Binder variants against the Flavobacteriaceae phenylalanyl-tRNA synthetase alpha subunit

The target was phenylalanyl-tRNA synthetase subunit alpha from Flavobacteriaceae.

Target sequence: MKKDIQIPKVEEVYVAVVNEFNKVHQTQDWNAYIINNKDVDLDTVLIVSKGYSESKETPVMRHTLKMLPARSFAKIEFMPDELLALNNEFKITFFEGNTMFDKTYLFRKNTINKNALQTIPLMQERGVLVK

Starting minibinder: QPPPRQVPIPESEAEFRLPSGRTFRGRLTLDFDGDKARIGEFRFWPDDGDDDEDDEDYQEAFRFIRRVAERYARFYGVRFRIVR

Predicted starting complex, target first:
């Protein structure tokens, strides 16, 4: 029997901070999204977010979805300007069948800005994407 | 029929760690009508069970929860009630 520890890689699942117009408040907002670019559903999705600097920490937010369908996305959080000046960490956990996947997405402080806009999978709006 | 491209997140929790070392938790729940959220409720409580409303820590946690609720109101276009 092999004694290897399997550490499955997360592919085709992203966290992006998208710049989009909020019609209600008439503002250009930054919103975090989880994106399932796979052809399979993700089960029991847990998203844990935290903002921090050397001297500050935000509340830790935990978001739970029973399922994120193939080729879909979900809004996680609105990101006000004070969060953009912090490091923002999103830890994603989900299942495909009996296999658990886990990946951390880090947006370093001041890297979410209009100069970093790029095309975001599955979405019309542009945003900042990290590997 | 394929599932919707955007999926709502109906339940979230917040953890507020205060400078005193105490932790408060909050639970956000949303009631959806189709793909639109109708009303939100945010409950919060201390981890140690000491919920004295005159406590400075309680008041500071309440201010944090109000800011979180305002972000979610903006996010979903709904009003939130903050309850215990």
């Amino acid at each position: 029997m092999k004694k290897d520890i399997q550490i499955p890689k997360v592919e085709e699942v992203y966290v992006a901070v998208v710049n989009e117009f909020n019609k209600v408040h008439q503002t250009q907002d930054w919103n975090a999204y989880i994106i399932n670019n796979k052809d399979v559903d993700l089960d029991t999705v847990l998203i844990v977010s935290k903002g921090y600097s050397e001297s500050k920490e935000t509340p830790v937010m935990r978001h739970t979805l029973k399922m994120l369908p193939a080729r879909s996305f979900a809004k996680i959080e609105f990101m006000p300007d004070e969060l953009l000046a912090l490091n923002n960490e999103f830890k994603i956990t989900f299942f495909e069948g009996n296999t658990m996947f886990d990946k951390t997405y880090l947006f370093r402080k001041n890297t979410i800005n209009k100069n970093a806009l790029q095309t975001i999978p599955l979405m019309q709006e542009r945003g900042v994407l990290v590997k | 029929q394929p599932p919707p491209r955007q999926v709502p997140i109906p339940e979230s929790e917040a953890e507020f760690r205060l400078p005193s070392g105490r932790t408060f938790r909050g639970r956000l729940t949303l009631d959806f009508d189709g793909d639109k959220a109708r009303i939100g409720e945010f409950r919060f409580w201390p981890d140690d069970g000491d919920d004295d409303e005159d406590d400075e820590d309680y008041q500071e946690a309440f201010r944090f929860i109000r800011r979180v609720a305002e972000r979610y109101a903006r996010f979903y276009g709904v009003r939130f009630r903050i309850v215990r």

Every structure and binding outcome here came from prediction rather than measurement.

The first variant was Ile9→Phe + Glu11→Asp. Binder loop residue Ile9 had rested against target His63, Leu65 and Ala74, while Glu11, in the second strand, had shared a backbone hydrogen bond with target Thr64. With both changes in place, the binder was predicted to underperform the starting design, which remained the running best. The variant could not be placed reliably on the target, so its contacts offered no explanation.

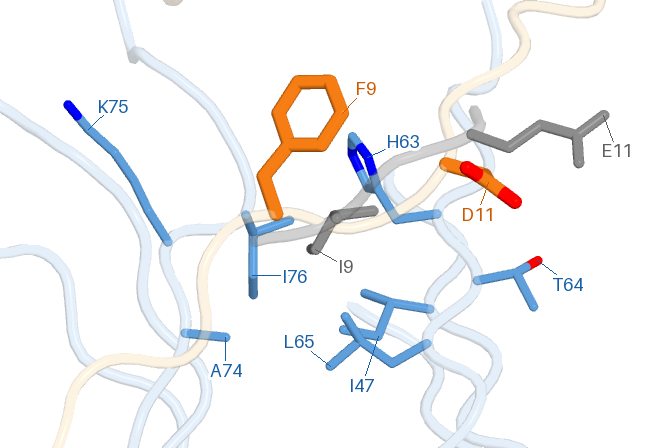
Ile9→Phe + Glu11→Asp near target His63, Thr64, Leu65 and Ala74, with old side chains gray, new ones orange and target residues blue. Each close-up shows one of several predicted models, with close polar atoms joined by dashes; only those that persist from model to model count as bonds in the text.

Arg71→Asn changed a residue in the binder's helix that lay against target Phe78 and Pro80. Following this change, the target was expected to be bound better, and the variant became the running best. Asn71 kept only the Phe78 contact, so the benefit may have come from a shorter, uncharged side chain fitting more easily.

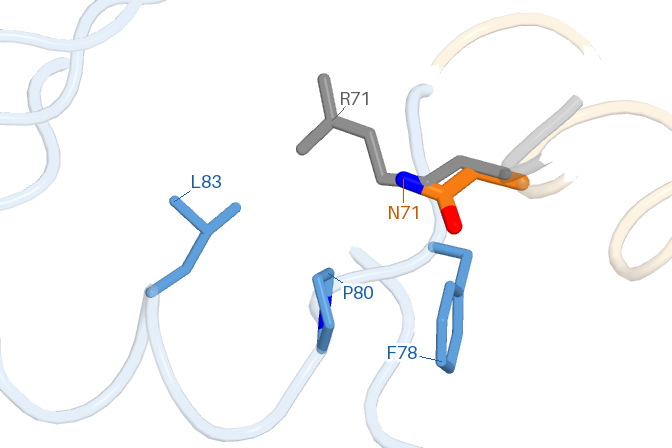
Arg71→Asn beside target Phe78, Pro80 and Leu83.

Phe16→Leu replaced a ring in the binder's second strand that touched target Pro59. The change appeared inconsequential for predicted binding and was not kept. Leucine reached the same proline, suggesting that this contact did not need an aromatic ring.

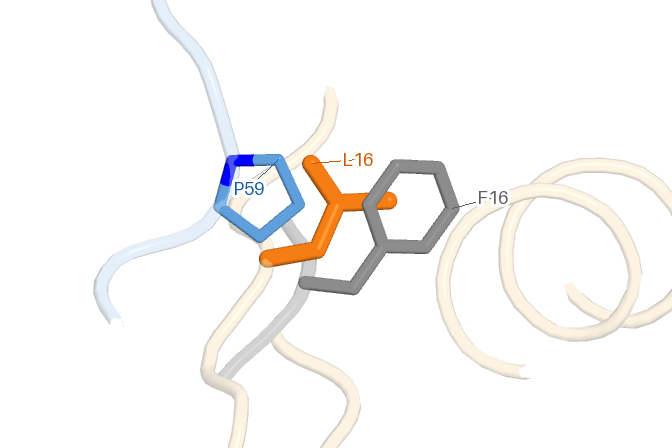
Phe16→Leu beside target Pro59.

Gln6→Val altered the binder's first strand where it leaned on target Phe73. In this variant, the modelled bond with the target was weaker than in the running best, so Gln6 stayed. Valine touched target Lys75 as well as Phe73, leaving the loss unexplained by the contacts.

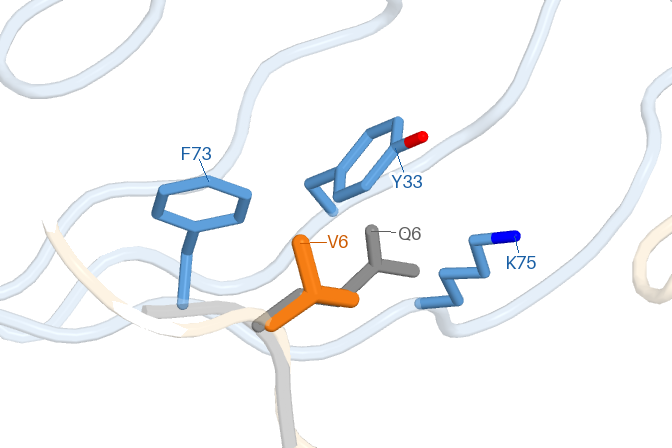
Gln6→Val near target Tyr33, Phe73 and Lys75.

Phe64→Asn + Val68→Arg replaced two hydrophobic residues in the binder's helix, which had touched target Pro59 and Met61, respectively. With the pair in place, the binder was predicted to outbind the running best, and both changes were carried forward. Asn64 still met Pro59. Arg68 lay along target Pro59 and Met61, hydrogen-bonded to Thr58 and the Pro59 backbone, and formed a salt bridge with Glu77. Elsewhere, binder Phe16, Ile65 and Asn71 picked up target Thr58, Pro59 and Pro80, respectively, while binder Glu11 lost its backbone bond. Arginine plausibly suited the site because its stem could cover nonpolar surface while its charged tip reached polar partners, but neither change was tried alone.

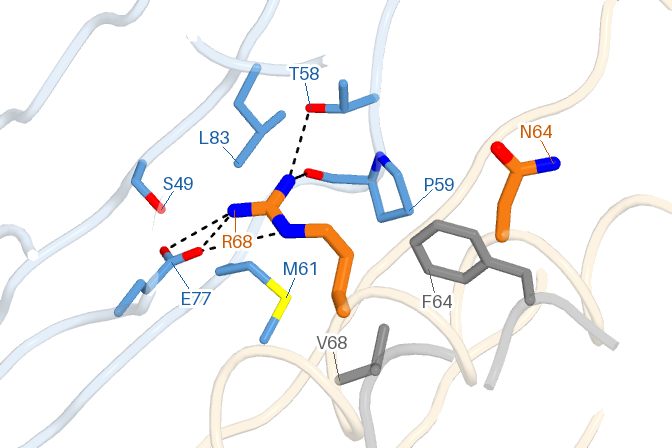
Phe64→Asn + Val68→Arg near target Thr58, Pro59, Met61 and Glu77.

Glu11→Tyr changed a binder residue that by then only grazed target Arg62, His63 and Thr64. Following this change, the target was expected to be bound about as well as by the running best, which kept Glu11. Tyr11 restored the backbone bond to Thr64, an interaction that requires no particular side chain and apparently added little.

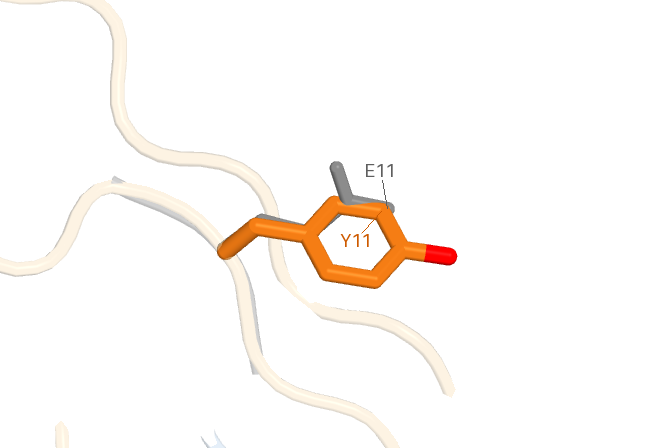
Glu11→Tyr, with no target residue close enough to be drawn.

Next came Pro8→Val + Arg67→Tyr. Binder loop residue Pro8 had only brushed target Leu65, and helix residue Arg67 had formed a salt bridge with target Glu82. The pair appeared highly detrimental to predicted binding and was dropped. No dependable bound structure emerged. Losing the charge pair or the rigidity of proline could each have mattered, but the effects could not be separated.

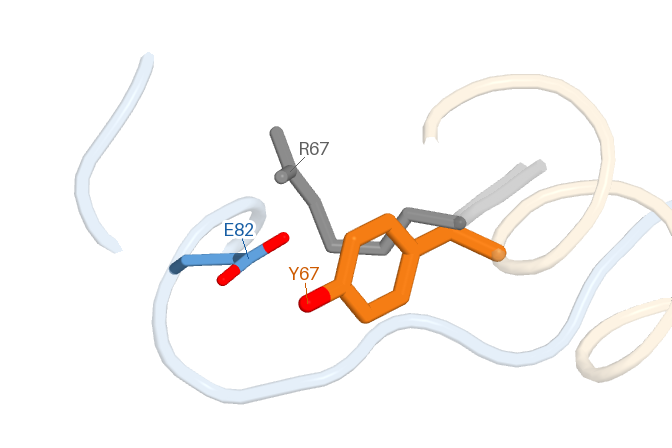
Arg67→Tyr near target Glu82, with the variant laid onto the earlier design's pose.

Arg74→Met replaced a binder helix residue that rested on target His25 and Phe78, hydrogen-bonded to Thr27 and made a salt bridge with Asp29. In this variant, the computed bond with the target was weaker than in the running best, so Arg74 stayed. Methionine preserved the packing but lost the polar interactions, which probably explained the decline despite small contact gains elsewhere.

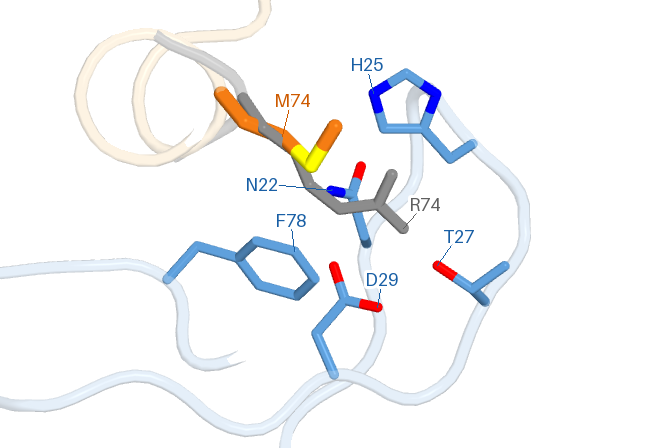
Arg74→Met among target His25, Thr27, Asp29 and Phe78.

Phe16→Leu was then tried again, now that the binder's ring touched target Thr58 as well as Pro59. With leucine in place, the binder was predicted to roughly match the running best, and Phe16 was retained. Leu16 touched only Pro59, binder Asn64 lost its contact with that proline, and binder Glu11 regained its backbone bond. The ring's extra reach seemed to matter little.

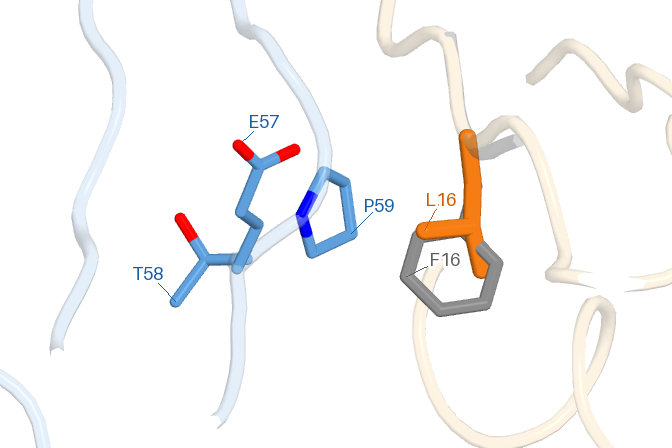
Phe16→Leu near target Glu57, Thr58 and Pro59.

Val7→Ser + Glu15→Met altered the binder's first and second strands. Val7 had nestled against target Leu68 and Pro69 and paired with the Phe73 backbone, while Glu15 had paired with the backbone of target Val60. Following these changes, the target was expected to be bound far worse than by the running best, and neither was kept. Both backbone pairings survived and serine added a hydrogen bond to Phe73, but the nonpolar packing vanished. Binder Arg5 also lost its bond to target Phe73, and binder Ile9 left target His63 and Ala74. Valine may have anchored this stretch, although Met15 could have contributed to the loss.

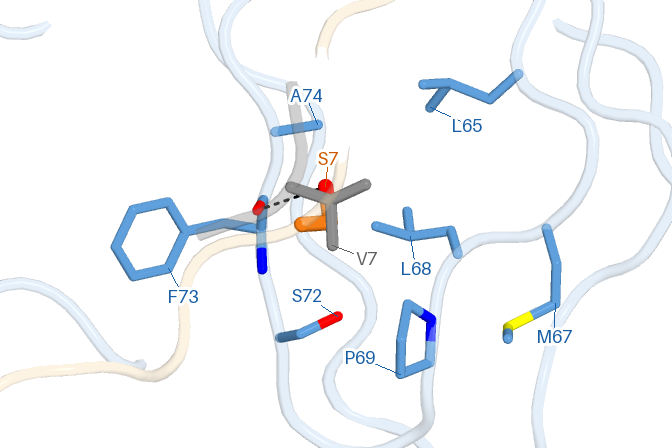
Val7→Ser near target Leu68, Pro69 and Phe73.

Phe75→Arg replaced a ring on the binder's helix that contacted target Asn31, Tyr33, Lys75, Ile76 and Glu77. The change appeared detrimental to modelled binding and was set aside. Arginine lay against target Lys75 and Ile76 and hydrogen-bonded to their backbones, but gave up the other contacts. A long, positive side chain may have been awkward so near that lysine.

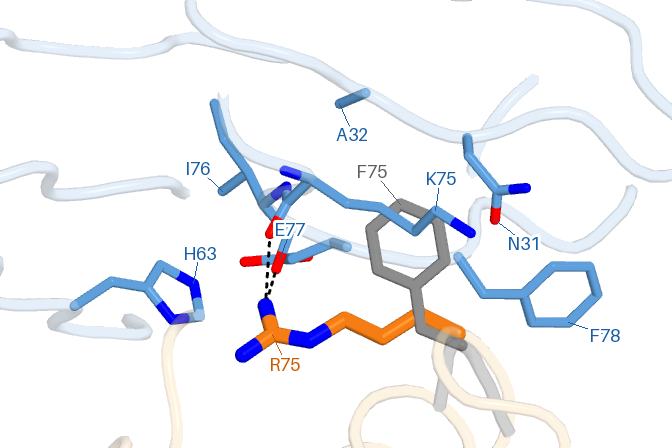
Phe75→Arg near target Asn31, Lys75, Ile76 and Glu77.

Ile9→Ala + Arg68→Phe changed both the binder's loop contact with target His63, Leu65 and Ala74 and its helix contact with target Thr58, Pro59, Met61 and Glu77. In this variant, the predicted bond with the target was far weaker than in the running best, which stood. Ala9 hardly reached Leu65, and Phe68 met only Met61, with no hydrogen bonds or salt bridge. Lost hydrophobic bulk and lost polar bonding were both plausible causes.

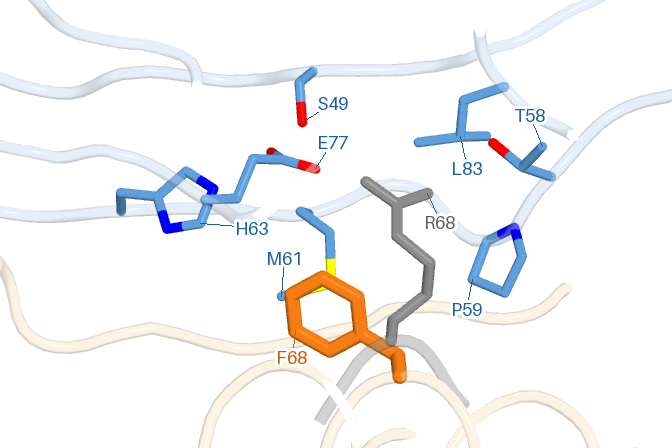
Arg68→Phe near target Thr58, Pro59, Met61 and Glu77.

Asn71→Glu + Arg74→Pro fell within the binder's helix, where Asn71 touched target Phe78 and Pro80, and Arg74 engaged target His25, Thr27, Asp29 and Phe78. With these changes in place, the binder was predicted to fall far short of the running best, and both were discarded. Glu71 retained only Phe78, and Pro74 only His25. Proline removed arginine's polar bonds and may have strained the helix, while glutamate's share was unclear. A new salt bridge from binder Glu15 to target Arg62 did not compensate.

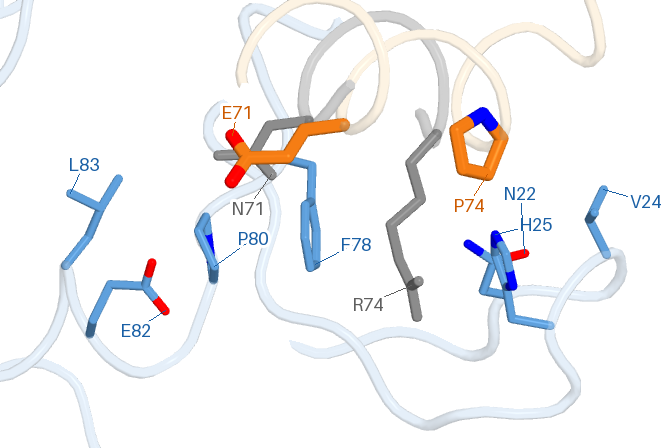
Asn71→Glu + Arg74→Pro near target His25, Phe78 and Pro80.

Asn71→Gln lengthened the binder side chain facing target Phe78 and Pro80 by one carbon. Following this change, the target was expected to be bound worse than by the running best, so Asn71 stayed. Glutamine kept both partners, but binder Phe16 lost target Thr58, and binder Asn64 and Ile65 lost target Pro59. Since arginine had also trailed asparagine, length probably mattered here, perhaps by shifting how the helix sat.

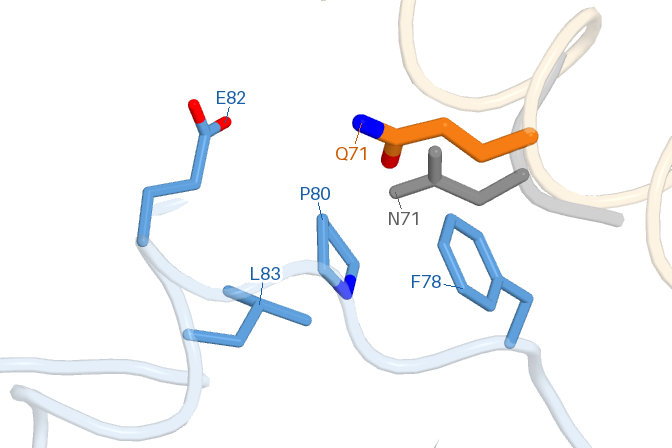
Asn71→Gln beside target Phe78, Pro80, Glu82 and Leu83.

Ala14→Ile enlarged a residue in the binder's second strand that touched target Met61. The change appeared detrimental to computed binding and was not adopted. Ile14 still met Met61 and binder Arg68 gained a hydrogen bond to target Ser49, but binder Phe16 and Ile65 lost target Thr58 and Pro59, respectively. The branched side chain may have crowded a snug spot.

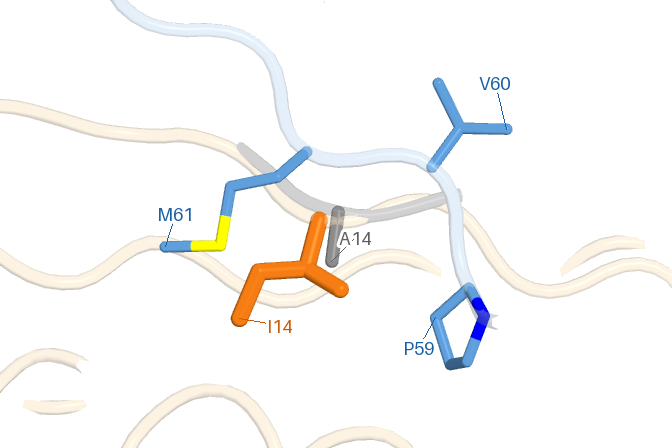
Ala14→Ile near target Pro59, Val60 and Met61.

Phe75→Ala removed the binder ring that lay against target Asn31, Tyr33 and Lys75 through Glu77. In this variant, the modelled bond with the target was far stronger, making it the running best. Ala75 tucked against target Lys75, Glu77 and Phe78, and its backbone hydrogen-bonded to that lysine. Binder Arg5 and Ile9 gained target Pro69 and Ile76, respectively, and binder Glu11 recovered its backbone bond. A small side chain probably let the helix settle in a way that neither phenylalanine nor arginine allowed.

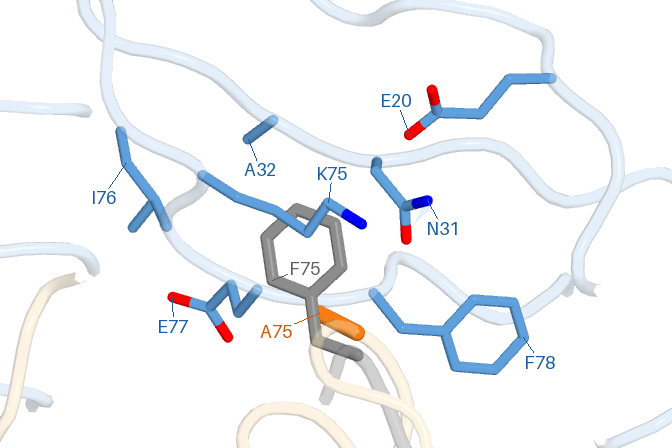
Phe75→Ala near target Lys75, Ile76, Glu77 and Phe78.

Phe16→Gln put a polar side chain where the binder touched target Thr58 and Pro59. With glutamine in place, the binder was predicted to roughly match the running best, which was left unchanged. Gln16 kept only Pro59, and binder Ala14 lost target Met61. As with leucine, the position seemed tolerant.

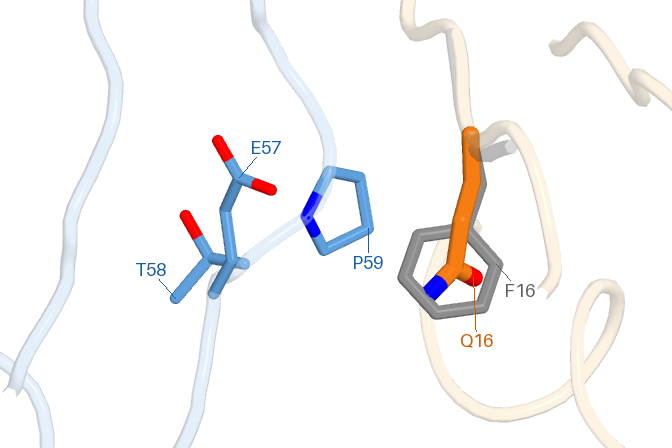
Phe16→Gln near target Glu57, Thr58 and Pro59.

The best design overall carried Phe64→Asn + Val68→Arg + Arg71→Asn + Phe75→Ala. It was predicted to bind far better than the start, with a confidently modelled interface.

Final sequence: QPPPRQVPIPESEAEFRLPSGRTFRGRLTLDFDGDKARIGEFRFWPDDGDDDEDDEDYQEAFRNIRRRAENYARAYGVRFRIVR

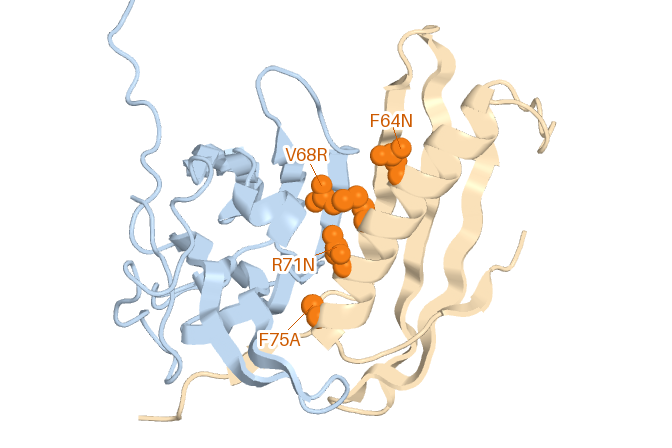
The whole final complex, with the target pale blue, the binder pale orange and the side chains that differ from the start as orange spheres.

Taken together, the predictions favored a binder whose strands paired, backbone to backbone, with target Phe73 and with Val60, Arg62 and Thr64, supported by medium-sized hydrophobic side chains at binder positions 7 and 9. On the binder's helix, they favored arginines at 67, 68 and 74, facing target Glu82, Glu77 and Asp29, respectively. Of these side chains, only Arg74 was tested alone, so the case for the others rested on paired changes and their contacts.

The predictions also favored small residues where the binder approached closely, namely alanine at 14, asparagine at 71 and especially alanine at 75, and preferred glutamine to valine at 6. Binder position 11 tolerated tyrosine, and 16 accepted leucine or glutamine. The things to avoid were extra bulk at 14, 71 or 75, loss of the helix's salt bridges and, on less direct evidence, serine at 7 or proline within the helix.